A nanobody against a bacterial DUF4258 protein

This site asks a binder to do two kinds of chemistry side by side: cover aromatic and aliphatic side chains on a set of strands, and accommodate the mixed charges of an adjoining helix. The target is a bacterial DUF4258 domain-containing protein. Every structure and every verdict on binding here comes from computation, not measurement.

Target sequence: MSDVPGHLRASDAKKRIRCIQKDGWVLFSRHAEDEMRKDELSLRDVENVLRGGVVREPEWENGSWRYHVETSKIRVVIAFRDENTLVVVTAMRRNR

Starting nanobody: QVQLVESGGGLVQPGGSLRLSCAASGFTFGDDYMTWVRQAPGKGPEWIAVIQYYFIIIRTDSTKGRFTISRDNAKNTLYLQMTSLKPEDTALYYCAKLNPELAELDYRGPGTQVTVSS

Predicted starting complex, target first:
Amino acid sequence: MSDVPGHLRASDAKKRIRCIQKDGWVLFSRHAEDEMRKDELSLRDVENVLRGGVVREPEWENGSWRYHVETSKIRVVIAFRDENTLVVVTAMRRNR
Amino acid sequence: QVQLVESGGGLVQPGGSLRLSCAASGFTFGDDYMTWVRQAPGKGPEWIAVIQYYFIIIRTDSTKGRFTISRDNAKNTLYLQMTSLKPEDTALYYCAKLNPELAELDYRGPGTQVTVSS
Repeated sequence: MSDVPGHLRASDAKKRIRCIQKDGWVLFSRHAEDEMRKDELSLRDVENVLRGGVVREPEWENGSWRYHVETSKIRVVIAFRDENTLVVVTAMRRNR
Repeated sequence: QVQLVESGGGLVQPGGSLRLSCAASGFTFGDDYMTWVRQAPGKGPEWIAVIQYYFIIIRTDSTKGRFTISRDNAKNTLYLQMTSLKPEDTALYYCAKLNPELAELDYRGPGTQVTVSS
């Protein structure tokens, strides 16, 4: 009955991600930055995944709704902070 | 005690350039995320750019290609290089510490006024 901030069906999350990439803020947690460095992922790699990847149904994790956005090669995990801001929680290359 | 003090503002003609500085003290500067924000009279605050640990993130439609955020960790100083200034850039510019997990500004300075006028 109560709305939970950031709890969206995958299709609605995809729309919000597109809006945020256009007119909002995509921020990166320190953990995400460290993981991207380890896996040699650039800002452009993550931006491309968020633009074109498959958005999975959300999972509740560590006090917020988390969305996996994936291509065959890369997984990006995000959380929304408000309608105009998302945080990349982590990003990694997927197994071969 | 955390302190942020901006400088470098002033009156400039359209097309001109300014470099704003933000002197920081009271925290470990090189590990923190920092941002520049501007606020024009009668308008809400507008995030301009964020400098994170490895990445620089610029929100860009109104300032695209004209503003550059940088930092010098040895001097505990954040910079905003502004070029091709327009009257629409007239605002109070301030720096702030950013908490990206909460998407909140932890501390801010008093700001420095930039006025772009013919």

Numbering runs sequentially along each chain and follows no antibody scheme. All mutations are in the binder, and each candidate is built on and compared with the best design so far, the template.

The first candidate is Tyr54His+Phe55Thr, in CDR2. Tyr54 lies against target Glu33 and Arg37 and hydrogen-bonds to the latter, while Phe55 sits among target Phe28, Glu33, Met36 and Leu43. The pair is predicted to strongly disfavor binding, and the template stays. No reliable pose emerges, so loss of nonpolar packing is only a plausible explanation.

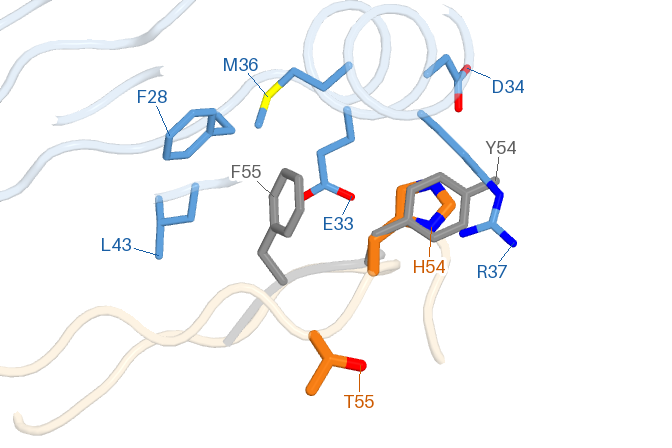
Tyr54His+Phe55Thr, with old side chains in gray, new ones in orange, and target residues including Phe28, Glu33, Met36 and Arg37 in blue. Only one of the repeated predictions is pictured each time, with dashes for its possible hydrogen bonds; some don't hold up in repeat predictions, and the text doesn't count them.

Tyr54Asp+Phe55Gly replaces the same two rings where they meet the target helix. The predicted hold is far looser, and the pair is dropped. Again the binder cannot be placed with confidence. Glycine offers no side chain to bury and aspartate might repel target Glu33, but their effects cannot be separated.

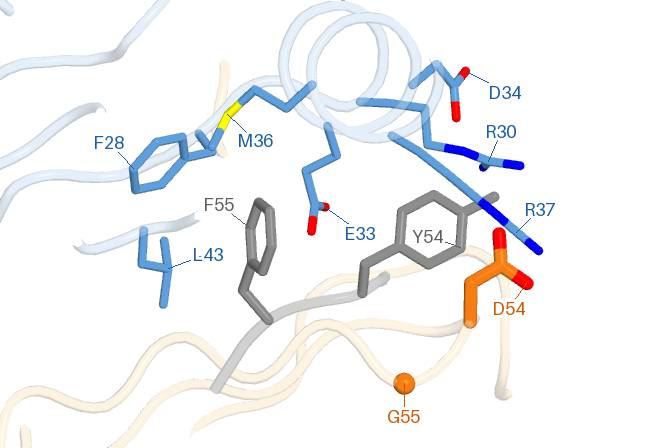
Tyr54Asp+Phe55Gly laid onto the template's pose, near target Phe28, Glu33, Met36 and Arg37.

Tyr53Arg changes a CDR2 residue that rests on and hydrogen-bonds to target Arg30, with its backbone bonded to target Glu33. It makes the modelled interaction stronger and enters the template. Arg53 forms salt bridges with target Glu33 and Asp34, while binder Asp31 gains a backbone hydrogen bond and binder Asp32 a salt bridge to target Arg30. These pairings probably outweigh the cost of bringing two arginines together.

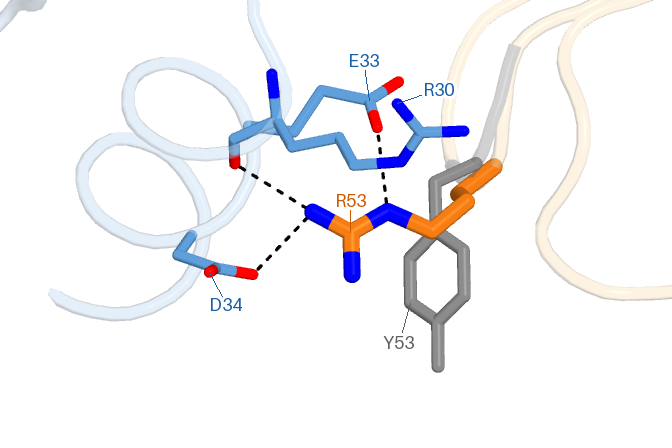
Tyr53Arg beside target Arg30, Glu33 and Asp34.

Next comes Tyr33Phe+Arg59Ser. Tyr33, in CDR1, hydrogen-bonds to target Glu33 and the backbone of target Phe28 and Arg30; Arg59, in CDR2, bonds to the backbone of target Asp23 and leans on target Trp25. The computed association is essentially unaltered, so the template stands. Phe33 loses the hydrogen bonds but still lies against target Arg30 and Glu33, and Ser59 bonds to target Trp25 and the Gly24 backbone. Either the tyrosine hydroxyl is dispensable or the serine compensates.

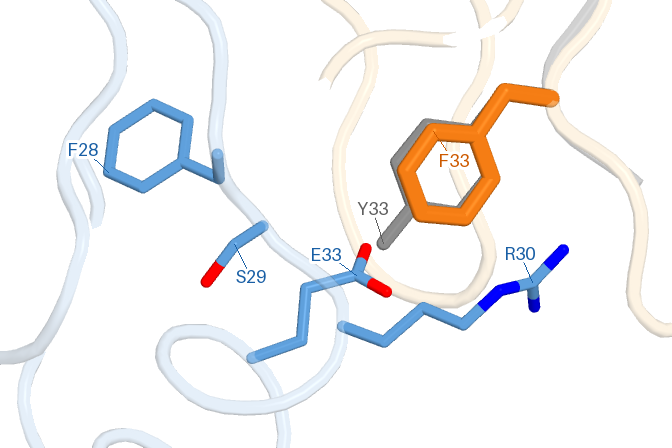
Tyr33Phe with target Phe28, Ser29, Arg30 and Glu33.

Leu102Thr alters a CDR3 residue that only grazes target Arg81. Predicted affinity stays level, and the template is unchanged. Threonine makes equally little contact, which suggests a peripheral position.

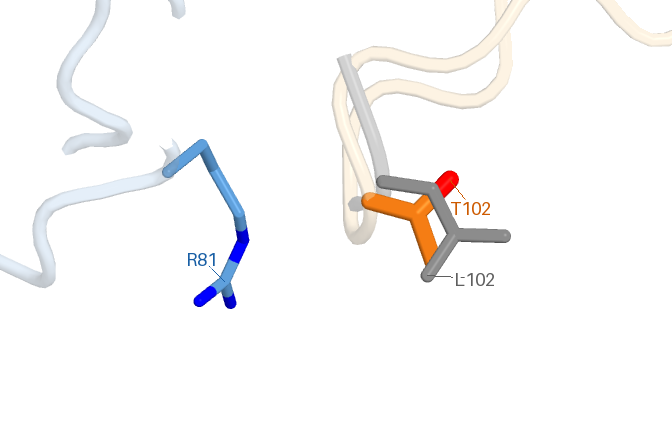
Leu102Thr near target Arg81.

In Asp31Thr+Tyr54Phe, the CDR1 aspartate reaches target Arg30 through its backbone, and the tyrosine contacts target Glu33 and Arg37. Predicted binding stays put, and neither mutation is kept. Thr31 preserves the backbone bond, and Phe54 preserves the packing without the hydrogen bond to target Arg37, so that bond seems to count for little.

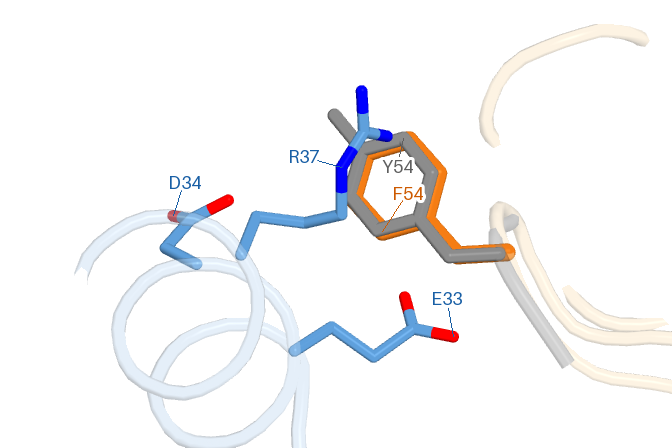
Tyr54Phe against target Glu33, Asp34 and Arg37.

Leu102Gln puts an amide in place of the leucine that brushes target Arg81. Its predicted influence on binding is neutral, and leucine remains. Glutamine also scarcely reaches the target, presumably leaving little to gain or lose, and a new hydrogen bond from binder Glu101 to the backbone of target Arg30 brings no evident benefit.

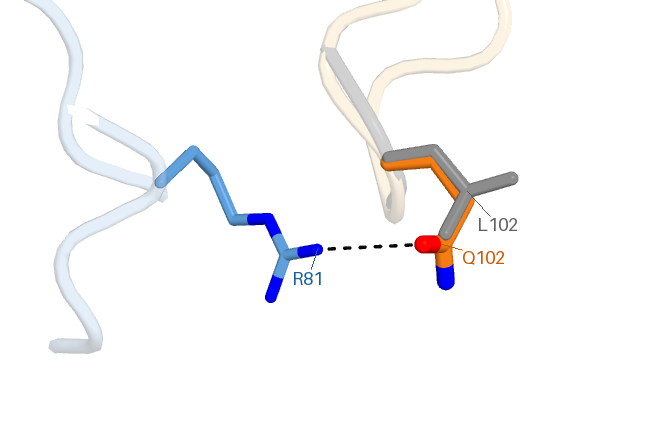
Leu102Gln near target Arg81.

Asp31Gln+Gln52Leu revisits the backbone contact with target Arg30 and also changes CDR2 Gln52, which lies on target Phe28 and hydrogen-bonds to its backbone and to target Glu33. The modelled hold is looser, and the pair is set aside. Gln31 keeps its backbone bond. Leu52 packs but cannot make the amide's hydrogen bonds, and binder Phe55 loses touch with target Phe28. Position 52 is the likelier cause, though this pair does not isolate it.

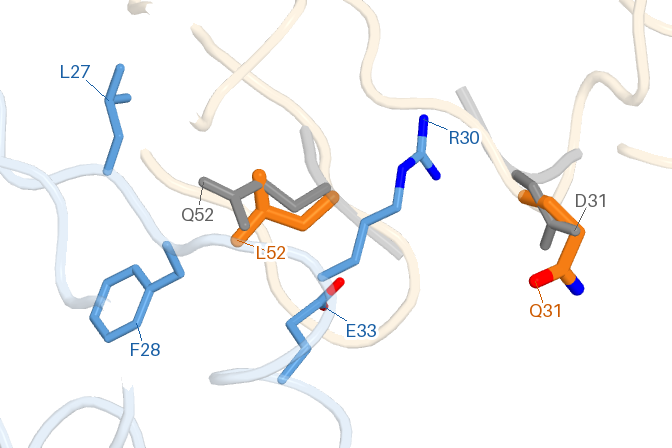
Asp31Gln+Gln52Leu with target Leu27, Phe28, Arg30 and Glu33.

Phe55Gly+Glu101Pro changes the ring lying among target Phe28, Met36 and Leu43, along with a CDR3 residue that touches target Ser29 and bonds through its backbone to target Arg81. The predicted interaction becomes much weaker, and the template stays. There is no dependable pose to interpret. Losing the ring would fit the earlier Phe55 replacements, but proline could also distort CDR3.

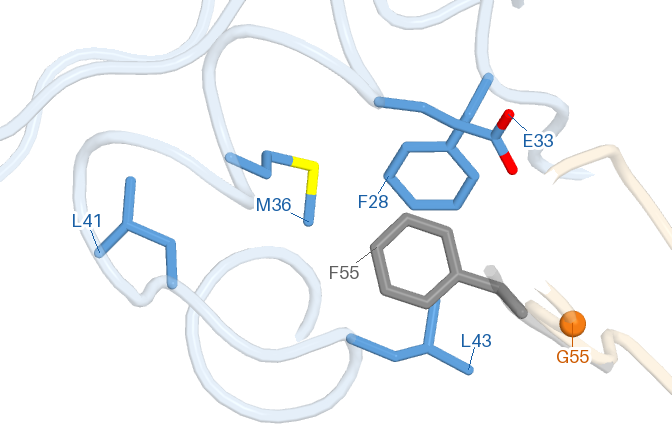
Phe55Gly laid onto the template's pose, among target Phe28, Glu33, Met36, Leu41 and Leu43.

Tyr33Ala+Gln52Pro replaces two side chains that hydrogen-bond to target Glu33 and the backbone of target Phe28. It weakens the computed association and is not kept. Ala33 makes no lasting contact, Pro52 merely rests against target Glu33, and binder Phe55 loses part of its packing. New contacts elsewhere apparently cannot make up for these losses.

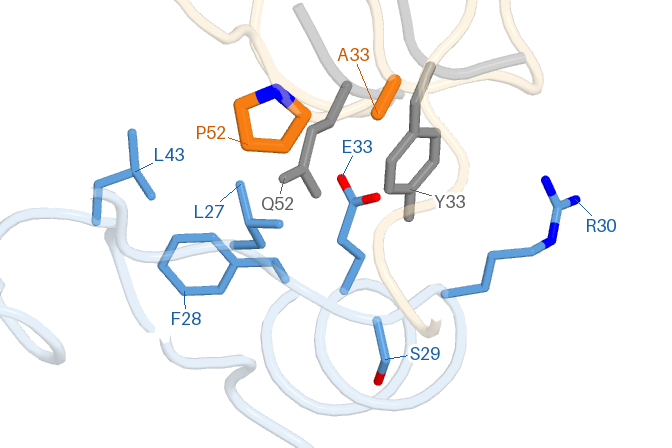
Tyr33Ala+Gln52Pro with target Phe28, Ser29, Arg30 and Glu33.

Pro100Ile concerns a CDR3 proline that just skims target Leu27, Phe28 and Val87. Predicted affinity rises, and Ile100 joins Arg53 in the template. Isoleucine packs against those same strand residues, probably burying nonpolar surface that proline could hardly reach.

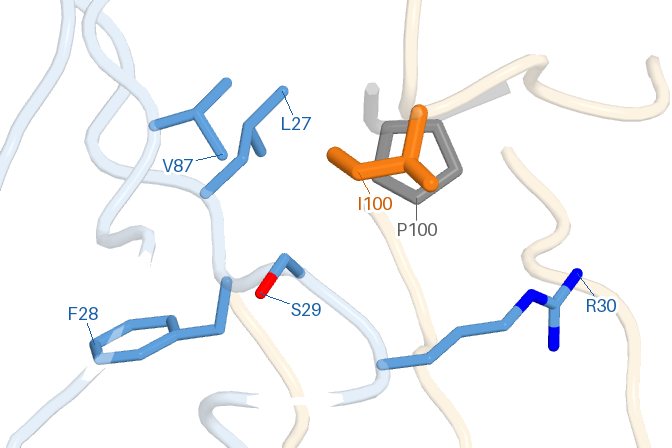
Pro100Ile facing target Leu27, Phe28 and Val87.

Ala103Thr enlarges a CDR3 residue that sits against target Arg81. Modelled binding holds steady, so alanine stays. Threonine adds a hydrogen bond to that arginine, but binder Glu101 loses its backbone bond to it and binder Ile100 comes off target Val87. The changes may simply cancel.

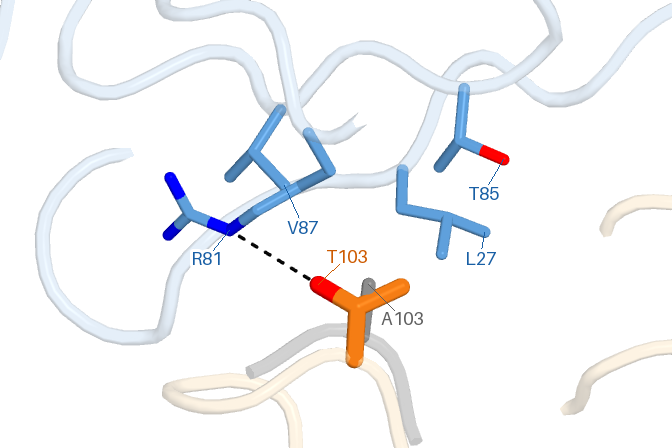
Ala103Thr with target Leu27, Arg81, Thr85 and Val87.

Tyr33Leu+Val50Ile exchanges the ring on target Arg30 and Glu33 and the CDR2 valine on target Trp25 and Leu27. The pair is predicted to disfavor binding heavily and is dropped. Leu33 finds no stable contact, Ile50 touches only target Trp25, and the polar links from binder Asp32, Gln52 and Arg53 to the target helix are partly lost. The ring at position 33 may support that network, which would fit the tolerance of phenylalanine, although Ile50 could share the blame.

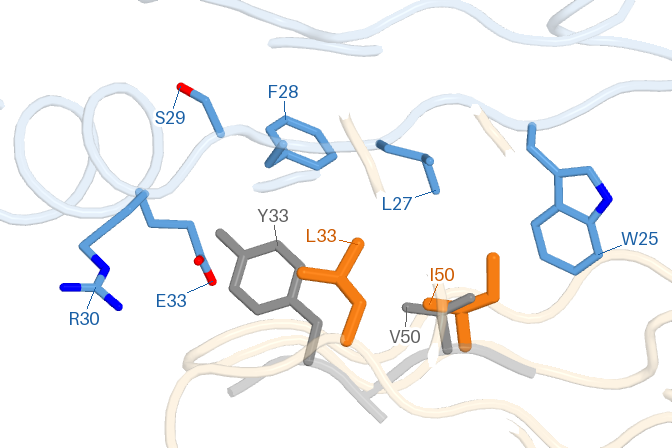
Tyr33Leu+Val50Ile with target Trp25, Leu27, Phe28, Arg30 and Glu33.

Gln52Leu+Phe55Trp changes two residues that both contact target Phe28 and Glu33. The expected hold is much looser, and the template stands. Leu52 again lacks the hydrogen bonds, while Trp55 keeps target Glu33, Met36 and Leu43 but misses Phe28. The indole may be too bulky, though that contact also vanishes in the earlier Leu52 candidate.

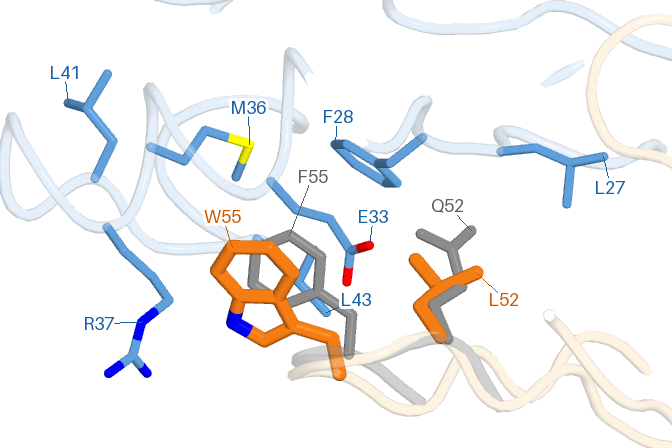
Gln52Leu+Phe55Trp among target Phe28, Glu33, Met36 and Leu43.

Gln52Met changes only the glutamine bonded to target Glu33 and the Phe28 backbone. It makes the predicted interaction weaker, so glutamine is retained. Methionine is similar in size and still lies on target Phe28, but forms neither bond. This is the cleanest evidence that the amide itself matters.

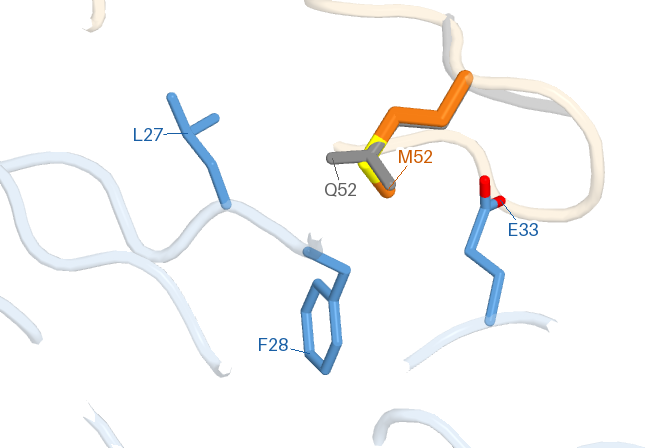
Gln52Met beside target Leu27, Phe28 and Glu33.

Asp32Glu+Leu102Thr lengthens the CDR1 acid paired with target Arg30 and replaces the leucine at the fringe of target Arg81. The pair strengthens the computed association, and both mutations enter the template. The contacts look the same and do not explain the gain. Since Leu102Thr alone is neutral on an earlier template, better salt-bridge geometry from Glu32 is a reasonable guess.

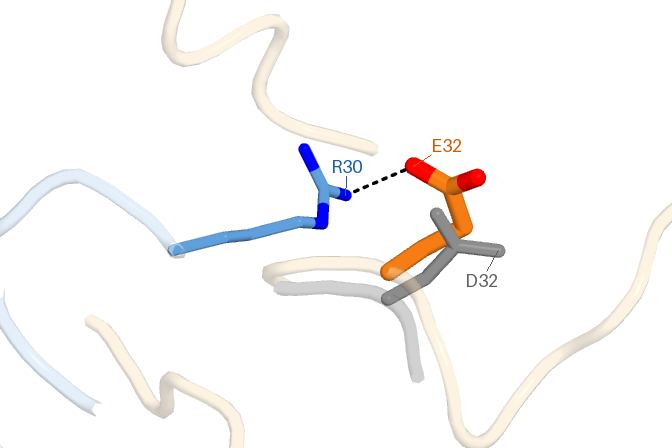
Asp32Glu beside target Arg30.

Ile58Glu+Glu104Arg changes a CDR2 residue in glancing contact with target Trp25 and a CDR3 residue that hardly meets target Met1. Predicted affinity rises, and both are carried forward. Glu58 remains marginal and Arg104 has no persistent contact, while binder Ile57 gains packing on target Leu27 and binder Arg59 loses a bond to the backbone of target Gly24. The contacts offer no clear cause; loop shape or longer-range electrostatics may be involved.

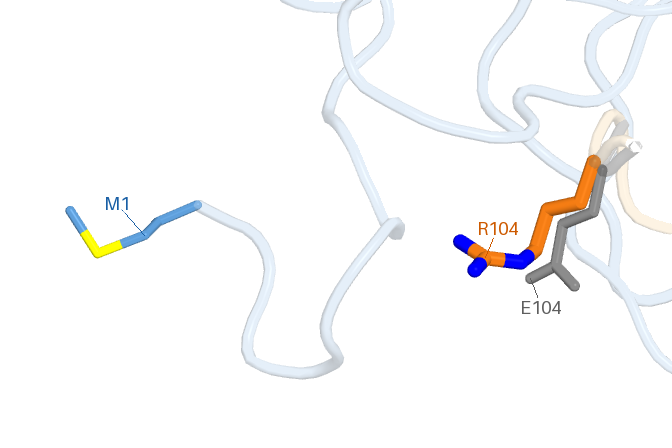
Glu104Arg with target Met1.

The best design of the series therefore carries Asp32Glu+Tyr53Arg+Ile58Glu+Pro100Ile+Leu102Thr+Glu104Arg. It is predicted to bind far better than the start, with a confidently modelled interface.

Final sequence: QVQLVESGGGLVQPGGSLRLSCAASGFTFGDEYMTWVRQAPGKGPEWIAVIQRYFIIERTDSTKGRFTISRDNAKNTLYLQMTSLKPEDTALYYCAKLNIETARLDYRGPGTQVTVSS

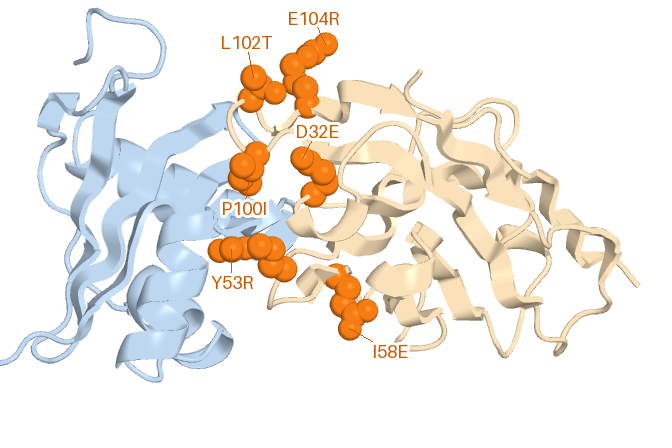
The whole final complex, with the target in pale blue, the binder in pale orange and side chains that differ from the start as orange spheres.

Against the target helix, the predictions favor complementary polar groups: arginine at binder position 53 for target Glu33 and Asp34, an acid at 32 for target Arg30, and glutamine at 52 linking target Glu33 to the Phe28 backbone. They also favor keeping aromatic rings at binder positions 33, 54 and 55, with phenylalanine at 55, though that evidence comes from paired mutations. Over the strands they favor nonpolar cover, with binder Ile100 on target Leu27, Phe28 and Val87, and the best design retains its own Trp47, Val50 and Ile57 around target Trp25.

Binder positions 31, 102 and 103 appear to allow some variation. The changes to avoid, on these predictions, are trading the amide at 52 for a nonpolar side chain and stripping the rings from 33 or 55.